Designing a minibinder against RecX

The target is the regulatory protein RecX from Haemophilus influenzae: MSSLAFNYIVNLLSRREYSEFELRNKMQEKNFSEEEIDEALSRCQAKNWQSDRRFSENYLNSRVQKGYGVGRIRQELRQLKGVSSDIIDEVLMESEIDWYEMAENLLRKKFPNYNEQQTPKMKQKIWQYMLSHGFRSDEFADLIGQNQSEWD

The starting design is a minibinder of 75 residues: MSKEEIIKALAKFMKENGVSPAVINRAIRKAKKNGSDDPDDIADVLMEIIQEVKKDNPDASPKLAAVANDILDEQ

Predicted starting complex, target first:
């Protein structure tokens, strides 16, 4: 019984990194008992085959490449992936990501004319888009329309 | 799965897990209104619904996250 649970987890982990929360949910769906789940997870973690820290590092890098900001990624790791706040804080603190550069990269990709004159409606659209992607206003607001004269 | 099909599946799941109709309706309205129209941004829809349910039904939120992860794995 515990060998089946362990083999199931190892098969999943052979394909990609998982958070502990994700693995628990998949094993509960397969009707493994909590005792079987705890034992199998403990064995994988003792071998460092599963790590919420390593999962979070990989998740962070993947989401940054897709254009998401720190606020969104923290929320996803905590609420969707079930990673503890302590691990999230450590992973973010040790990361060397320039969130200001990432915000500018997204602006350039999605709104190529972002630094030119913008109507108030267009500024609001750009603001909403950047905020919804998890960037703080101080990371992008000054870039919008930066090449226009205030007299224009 | 389309954004609308995902919302319907999550609404059914929320009802089956004891989330009140008022909370379900509010979560769906927020997801439709505040969600991206980009069909590739399924995670936005899922996060809006999870956060809305968490406010009133903290016990249902982890189960909803589990279903959300299953949906994302199928994408």
């Amino acid at each position: 019984m515990s060998s089946l649970a362990f083999n199931y987890i190892v098969n999943l982990l052979s394909r990609r990194e998982y958070s502990e929360f994700e693995l628990r949910n998949k094993m509960q769906e397969k009707n493994f008992s909590e005792e079987e789940i705890d034992e199998a997870l403990s064995r994988c973690q003792a071998k460092n085959w599963q790590s919420d820290r390593r999962f979070s590092e990989n998740y962070l890098n993947s989401r940054v490449q897709k254009g998401y900001g720190v606020g969104r990624i923290r929320q996803e790791l905590r609420q969707l992936k079930g990673v503890s706040s302590d691990i999230i804080d450590e992973v973010l603190m040790e990361s060397e990501i320039d969130w200001y550069e990432m915000a500018e990269n997204l602006l350039r990709k999605k709104f190529p004319n972002y630094n030119e004159q913008q109507t108030p409606k267009m500024k609001q659209k750009i603001w909403q888009y950047m905020l919804s992607h998890g960037f703080r206003s101080d990371e992008f607001a000054d870039l919008i329309g930066q090449n226009q004269s205030e007299w224009d | 799965m389309s954004k609308e099909e995902i919302i319907k599946a999550l609404a059914k799941f929320m009802k089956e897990n004891g989330v009140s109709p008022a909370v379900i309706n509010r979560a769906i309205r927020k997801a439709k209104k505040n969600g991206s129209d980009d069909p590739d941004d399924i995670a936005d829809v899922l996060m809006e619904i999870i956060q809305e349910v968490k406010k009133d039904n903290p016990d249902a939120s982890p189960k909803l996250a589990a279903v959300a992860n299953d949906i994302l794995d199928e994408q």

All structures here are computed, and the effects of mutations come from calculated assessments of the interface, not from experiments.

The site on RecX is mostly helical and rich in basic residues, including R16, K26, R63, R72 and K81, with nonpolar surface at F21 and L80. From binder helix 3, D44 pairs with target R72, and M47 lies against target Q75, E76 and Q79. From helix 4, A65 and A66 rest on target F21 and N25, N69 hydrogen bonds to target K81 and the L80 backbone, and D70 and D73 form salt bridges. Each round mutates the best design so far, called the parent, and is judged against it. Mutated positions always belong to the binder.

Round 1 changes M to H at position 47 and N to A at position 69. The variant ranks far worse and has no reliable pose. Alanine cannot make the hydrogen bonds of N69, and histidine is more polar and less pliable than the methionine lying along target Q75, E76 and Q79. Either loss could be responsible.

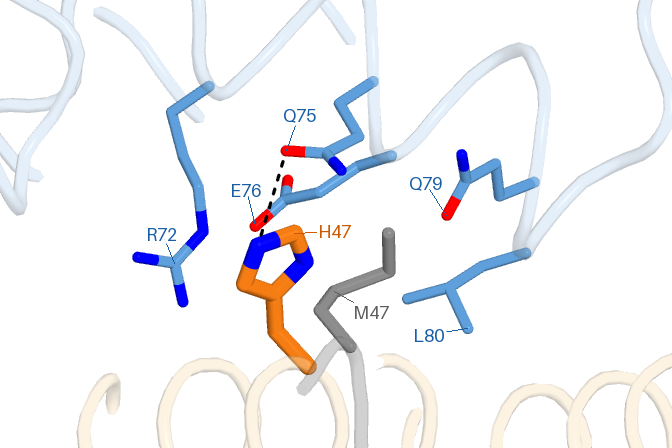
M to H at position 47 near target Q75, E76 and Q79, with the old side chain gray, the new one orange and target residues blue. Here and below, any dashes link polar atoms that lie close in one sampled model; the description keeps to bonds found in a majority of the models.

Round 2 changes N to V at position 34 and A to L at position 43. Predicted binding is far stronger. A43 only grazes target R63, R72 and E76, whereas the longer leucine packs against E76. Binder K54 also takes over from M47 against target Q79. Loop position 34 makes no lasting contact in either form, so leucine is the likelier cause, though it is not tested alone. Both mutations enter the parent.

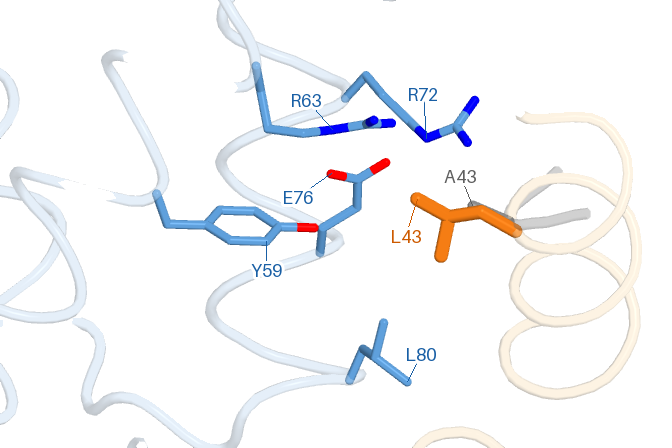
A to L at position 43, with target R63, R72 and E76.

Round 3 tries D to K at position 37 and I to V at position 50, and ranks worse. D37 has a faint contact with target Y129 that lysine lacks. I50 brushes target Q79 and L80, while valine, one carbon smaller, reaches only Q79. These small losses may add up.

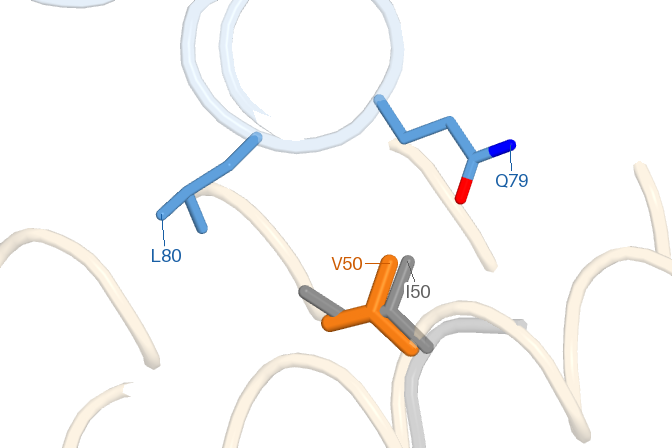
I to V at position 50, with target Q79 and L80.

In round 4, A to G at position 68 and L to Y at position 72 make predicted binding far weaker. Both positions lose their light touch on target L80, and binder M47 replaces K54 against target Q79. These shifts seem small for such a drop. Glycine may also loosen helix 4, since its flexible backbone is costly to hold in a helix.

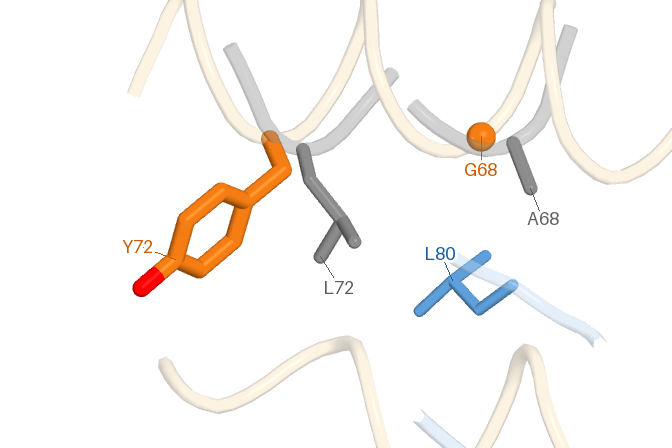
L to Y at position 72 and A to G at position 68, beside target L80.

Round 5 combines D to Y at position 44 with A to N at position 68. It ranks far worse, and the binder cannot be placed with confidence. Tyrosine has no charge to sustain the salt bridge with target R72. Asparagine puts a polar group near target L80 and suits a helix less well than alanine, so both may contribute.

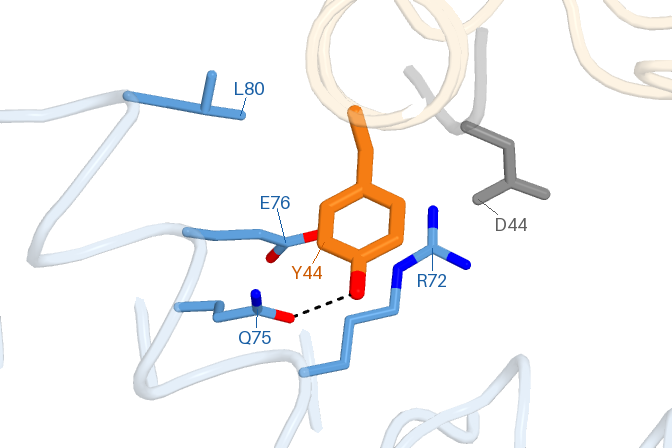
D to Y at position 44, with target R72, Q75 and E76.

Round 6 changes D to Y at position 40 and L to E at position 43. This too ranks far worse, with no dependable pose. In the parent, D40 forms a salt bridge with target R63 and L43 leans on target E76. The mutations remove that charge pair and would set an acid beside another acid, where repulsion is plausible.

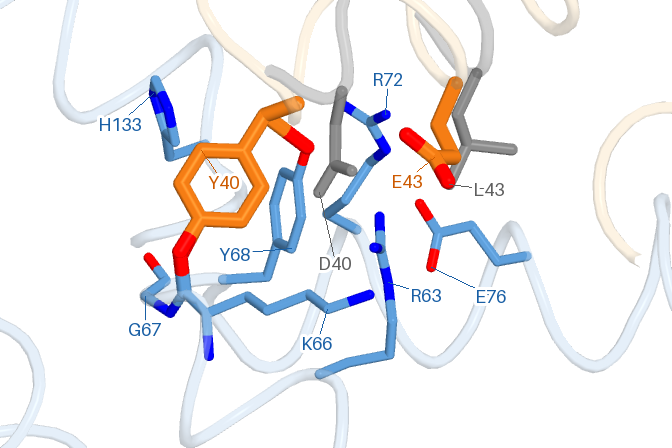
D to Y at position 40 and L to E at position 43, with target R63, Y68, R72 and E76.

Round 7 makes D to N at position 44 and D to R at position 70. The ranking is essentially unchanged, and the parent stays. N44 holds target R72 by a hydrogen bond in place of the salt bridge. D70 pairs with target K26 but sits near the like charge of target E29, whereas R70 pairs with E29 itself. Each position keeps a polar partner, which may explain the tie, although a gain could be masking a loss.

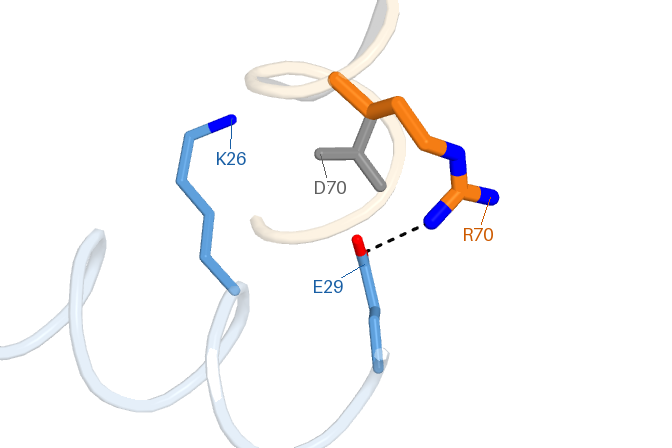
D to R at position 70, with target K26 and E29.

With N to H at position 69 and D to N at position 73, round 8 ranks far worse. No convincing complex emerges. Neutralizing D73 forfeits its salt bridges to target R16 and K26, and a histidine ring probably cannot copy the geometry by which N69 bonds to target K81 and the L80 backbone.

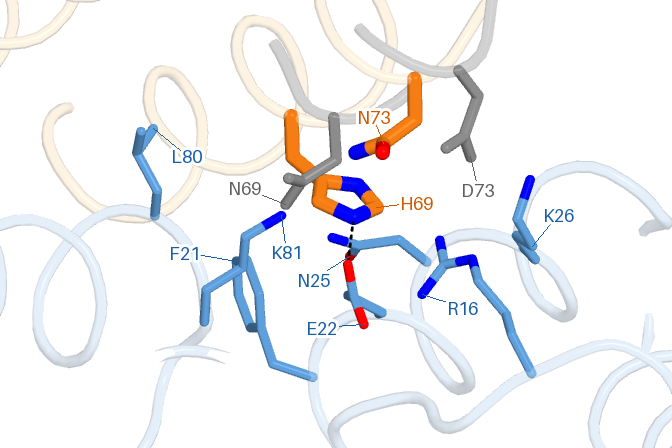
N to H at position 69 and D to N at position 73, with target R16, K26, L80 and K81.

Round 9 changes M to G at position 47 and A to K at position 65. Predicted binding is far weaker, and the pose is uncertain. Glycine removes the side chain that covers target Q75, E76 and L80 in the parent. Lysine brings length and charge where a methyl group fits against target F21 and L80. Either could spoil the packing around L80.

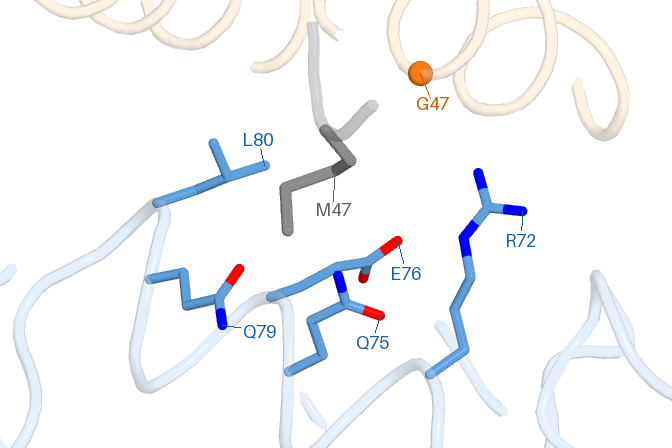
M to G at position 47, with target Q75, E76 and L80.

Round 10, A to E at position 66 with A to R at position 68, ranks far worse. In the parent, A66 rests on target N25 and A68 skims target L80. Long, charged side chains may not fit where helix 4 approaches the target, but there is no trustworthy pose to confirm this.

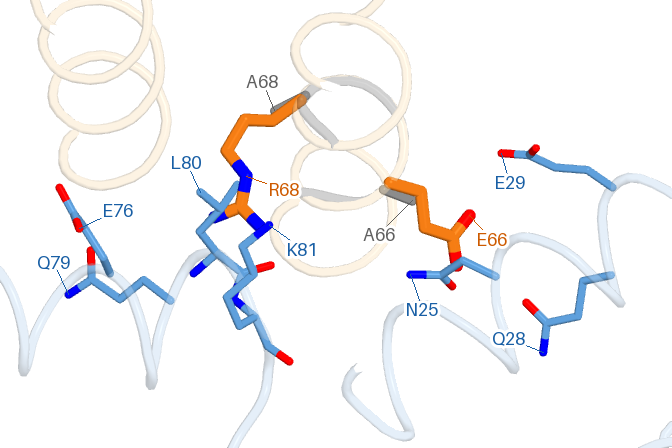
A to R at position 68 and A to E at position 66, laid onto the parent's pose near target N25, E29 and L80.

Round 11 changes M to F at position 14 and E to A at position 48. It ranks about level with the parent and is not kept. Neither position engages the target steadily, before or after. Binder Q51 moves its hydrogen bond from target Q75 to Q79 while packing against Q75, and binder K54 leaves Q79, apparently with little net effect.

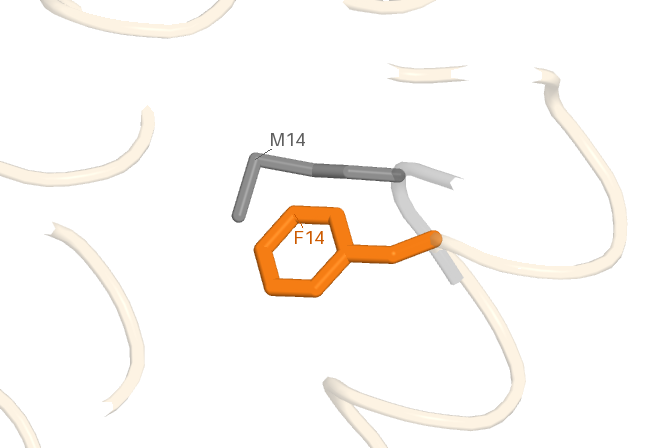
M to F at position 14, with no target residue close enough to draw.

Round 12 brings D to P at position 44 and A to F at position 65. The design ranks far worse and finds no clear placement. Proline gives up the salt bridge to target R72 and tends to break helices. Phenylalanine is chemically suited to target F21 and L80, but may be too large for the space that alanine fills.

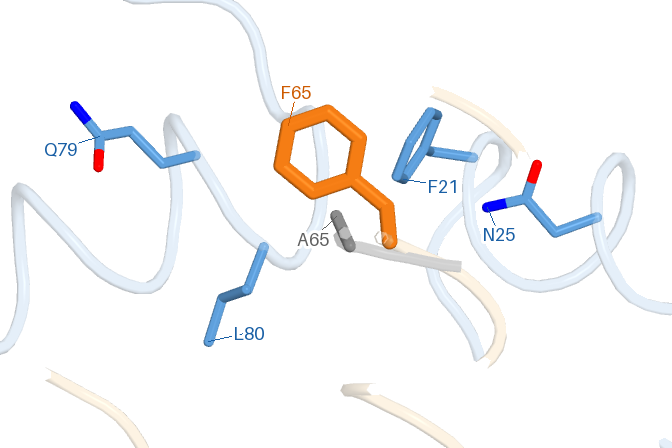
A to F at position 65, with target F21, N25 and L80.

In round 13, N to M at position 69 and D to Y at position 73 give far weaker predicted binding. The pose is again unresolved. Methionine might pack against target L80 but lacks the amide's hydrogen bonding, and tyrosine offers no negative charge to target R16 and K26. Added bulk seems a poor substitute for these polar contacts.

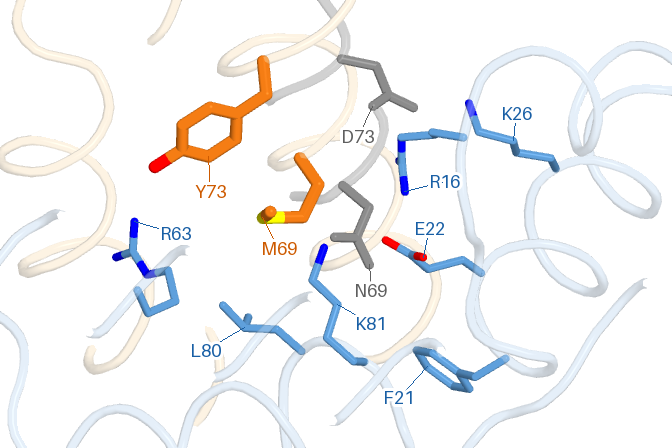
N to M at position 69 and D to Y at position 73, with target R16, K26, L80 and K81.

Round 14 changes Q to S at position 51 and P to R at position 62, and ranks better. Q51 hydrogen bonds to target Q75, while the shorter serine bonds to both Q75 and Q79. Arginine only grazes target F21, against which proline packs. The contacts point to serine as the source of the gain, though replacing proline could also affect helix 4. Both mutations are carried forward.

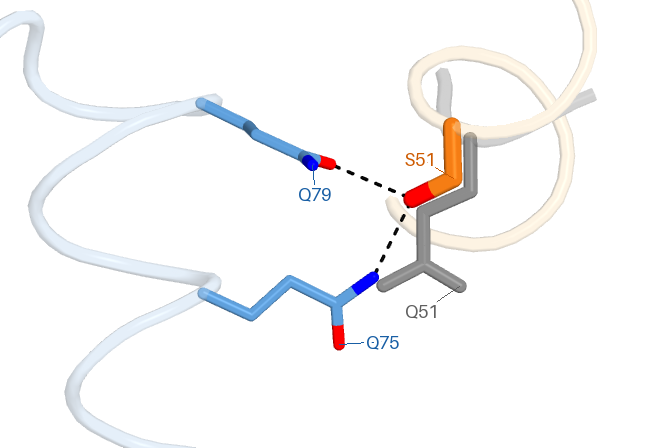
Q to S at position 51, with target Q75 and Q79.

Round 15 pairs I to V at position 50 with A to V at position 66. Predicted binding is weaker. In this parent I50 packs against target Q79, which valine hardly reaches. V66 still rests on target N25, but binder N69 loses its packing with target E22, and binder D70 its salt bridge to target K26. Binder D44 also nears the like charge of target E76. Binder L43 and R62 gain packing on target E76 and F21 respectively, seemingly too little to compensate.

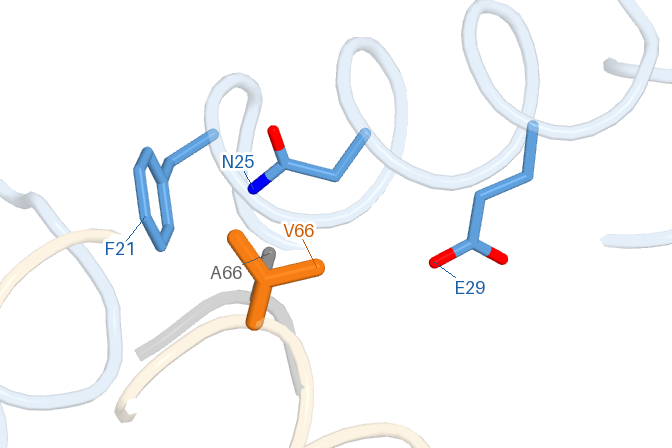
A to V at position 66, with target F21, N25 and E29.

Round 16 introduces A to E at position 22 and P to E at position 39. The variant ranks better and becomes the parent. Neither glutamate holds a target residue, and the faint contact of P39 with target Y68 disappears, so the contacts do not explain the gain. Extra negative charge may suit this basic site at a distance.

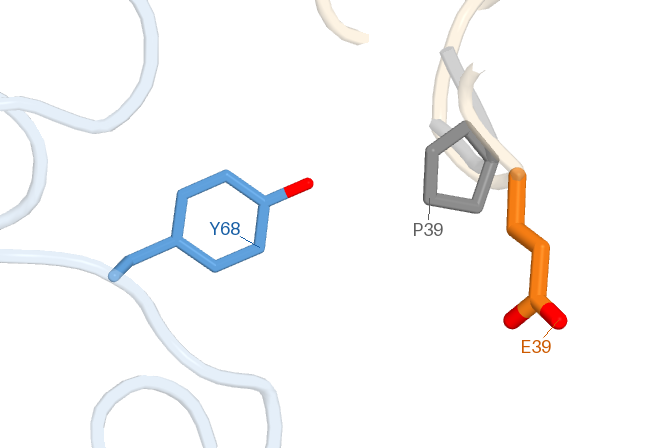
P to E at position 39, beside target Y68.

In round 17, N to D at position 57 and V to F at position 67 leave the ranking about the same, and the parent stands. Neither position has a stable target contact in either form. A hydrogen bond from binder D38 to target H133 is lost, which suggests that it contributes little.

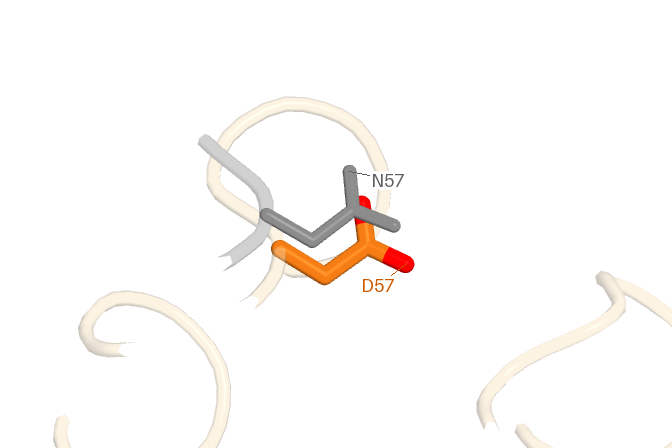
N to D at position 57, with no target residue near enough to show.

Round 18 changes A to Q at position 66 and N to H at position 69. It ranks far worse, without a credible pose. The parent's N69 nestles against target E22 and L80 while making its hydrogen bonds, and histidine may fit that space poorly. Glutamine could also crowd target N25.

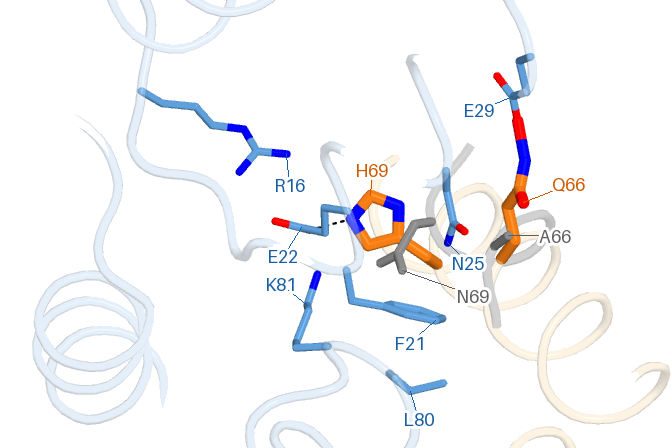
N to H at position 69 and A to Q at position 66, with target E22, N25, L80 and K81.

Round 19 tries N to K at position 69 and D to E at position 73. Predicted binding is far weaker, and the binder has no assured placement. Glutamate keeps the charge that pairs with target R16 and K26, so suspicion falls on lysine, which would replace the amide with a positive charge beside target K81. The extra length of glutamate may matter too.

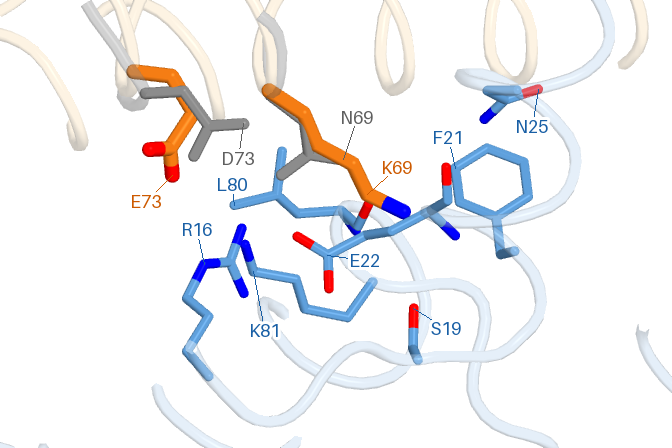
N to K at position 69 and D to E at position 73, laid onto the parent's pose near target R16, L80 and K81.

The best design comes from round 16, retains the mutations of rounds 2 and 14, and ranks far better than the start, with a confidently predicted interface: MSKEEIIKALAKFMKENGVSPEVINRAIRKAKKVGSDDEDDILDVLMEIISEVKKDNPDASRKLAAVANDILDEQ

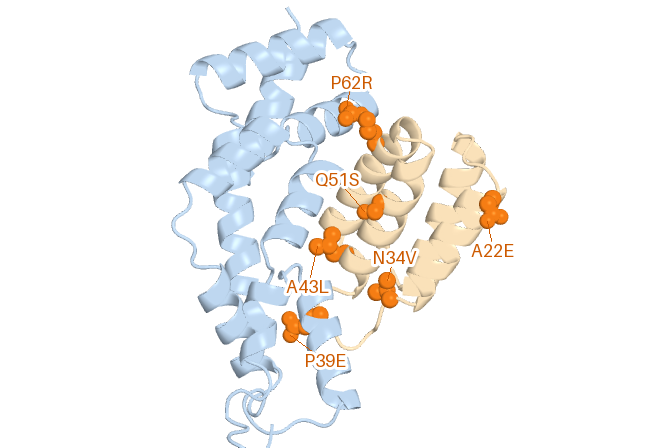
The final complex, with the target pale blue, the binder pale orange and side chains that differ from the start as orange spheres.

Because mutations come in pairs, lessons about single positions are inferences. On helix 4, the predictions favor asparagine at position 69, bonded to target K81 and the L80 backbone, and aspartate at 73, facing target R16 and K26. Every variant that replaces either ranks far worse. They also favor alanine at 65, 66 and 68, close to target F21, N25 and L80, and leucine at 72 against L80.

In and around helix 3, they favor methionine at 47, leucine at 43, isoleucine at 50 and serine at 51, along the target helix bearing Q75, E76 and Q79, although the packing of L43 is not a steady feature of the final model. Aspartates at 40 and 44 answer target R63 and R72. Asparagine at 44 together with arginine at 70 is tolerated, with each keeping a polar partner. The changes to avoid, by these predictions, are bulky or charged replacements for the interface alanines of helix 4, new glycine or proline within the contact helices, and mutations that leave the target's basic residues without a partner.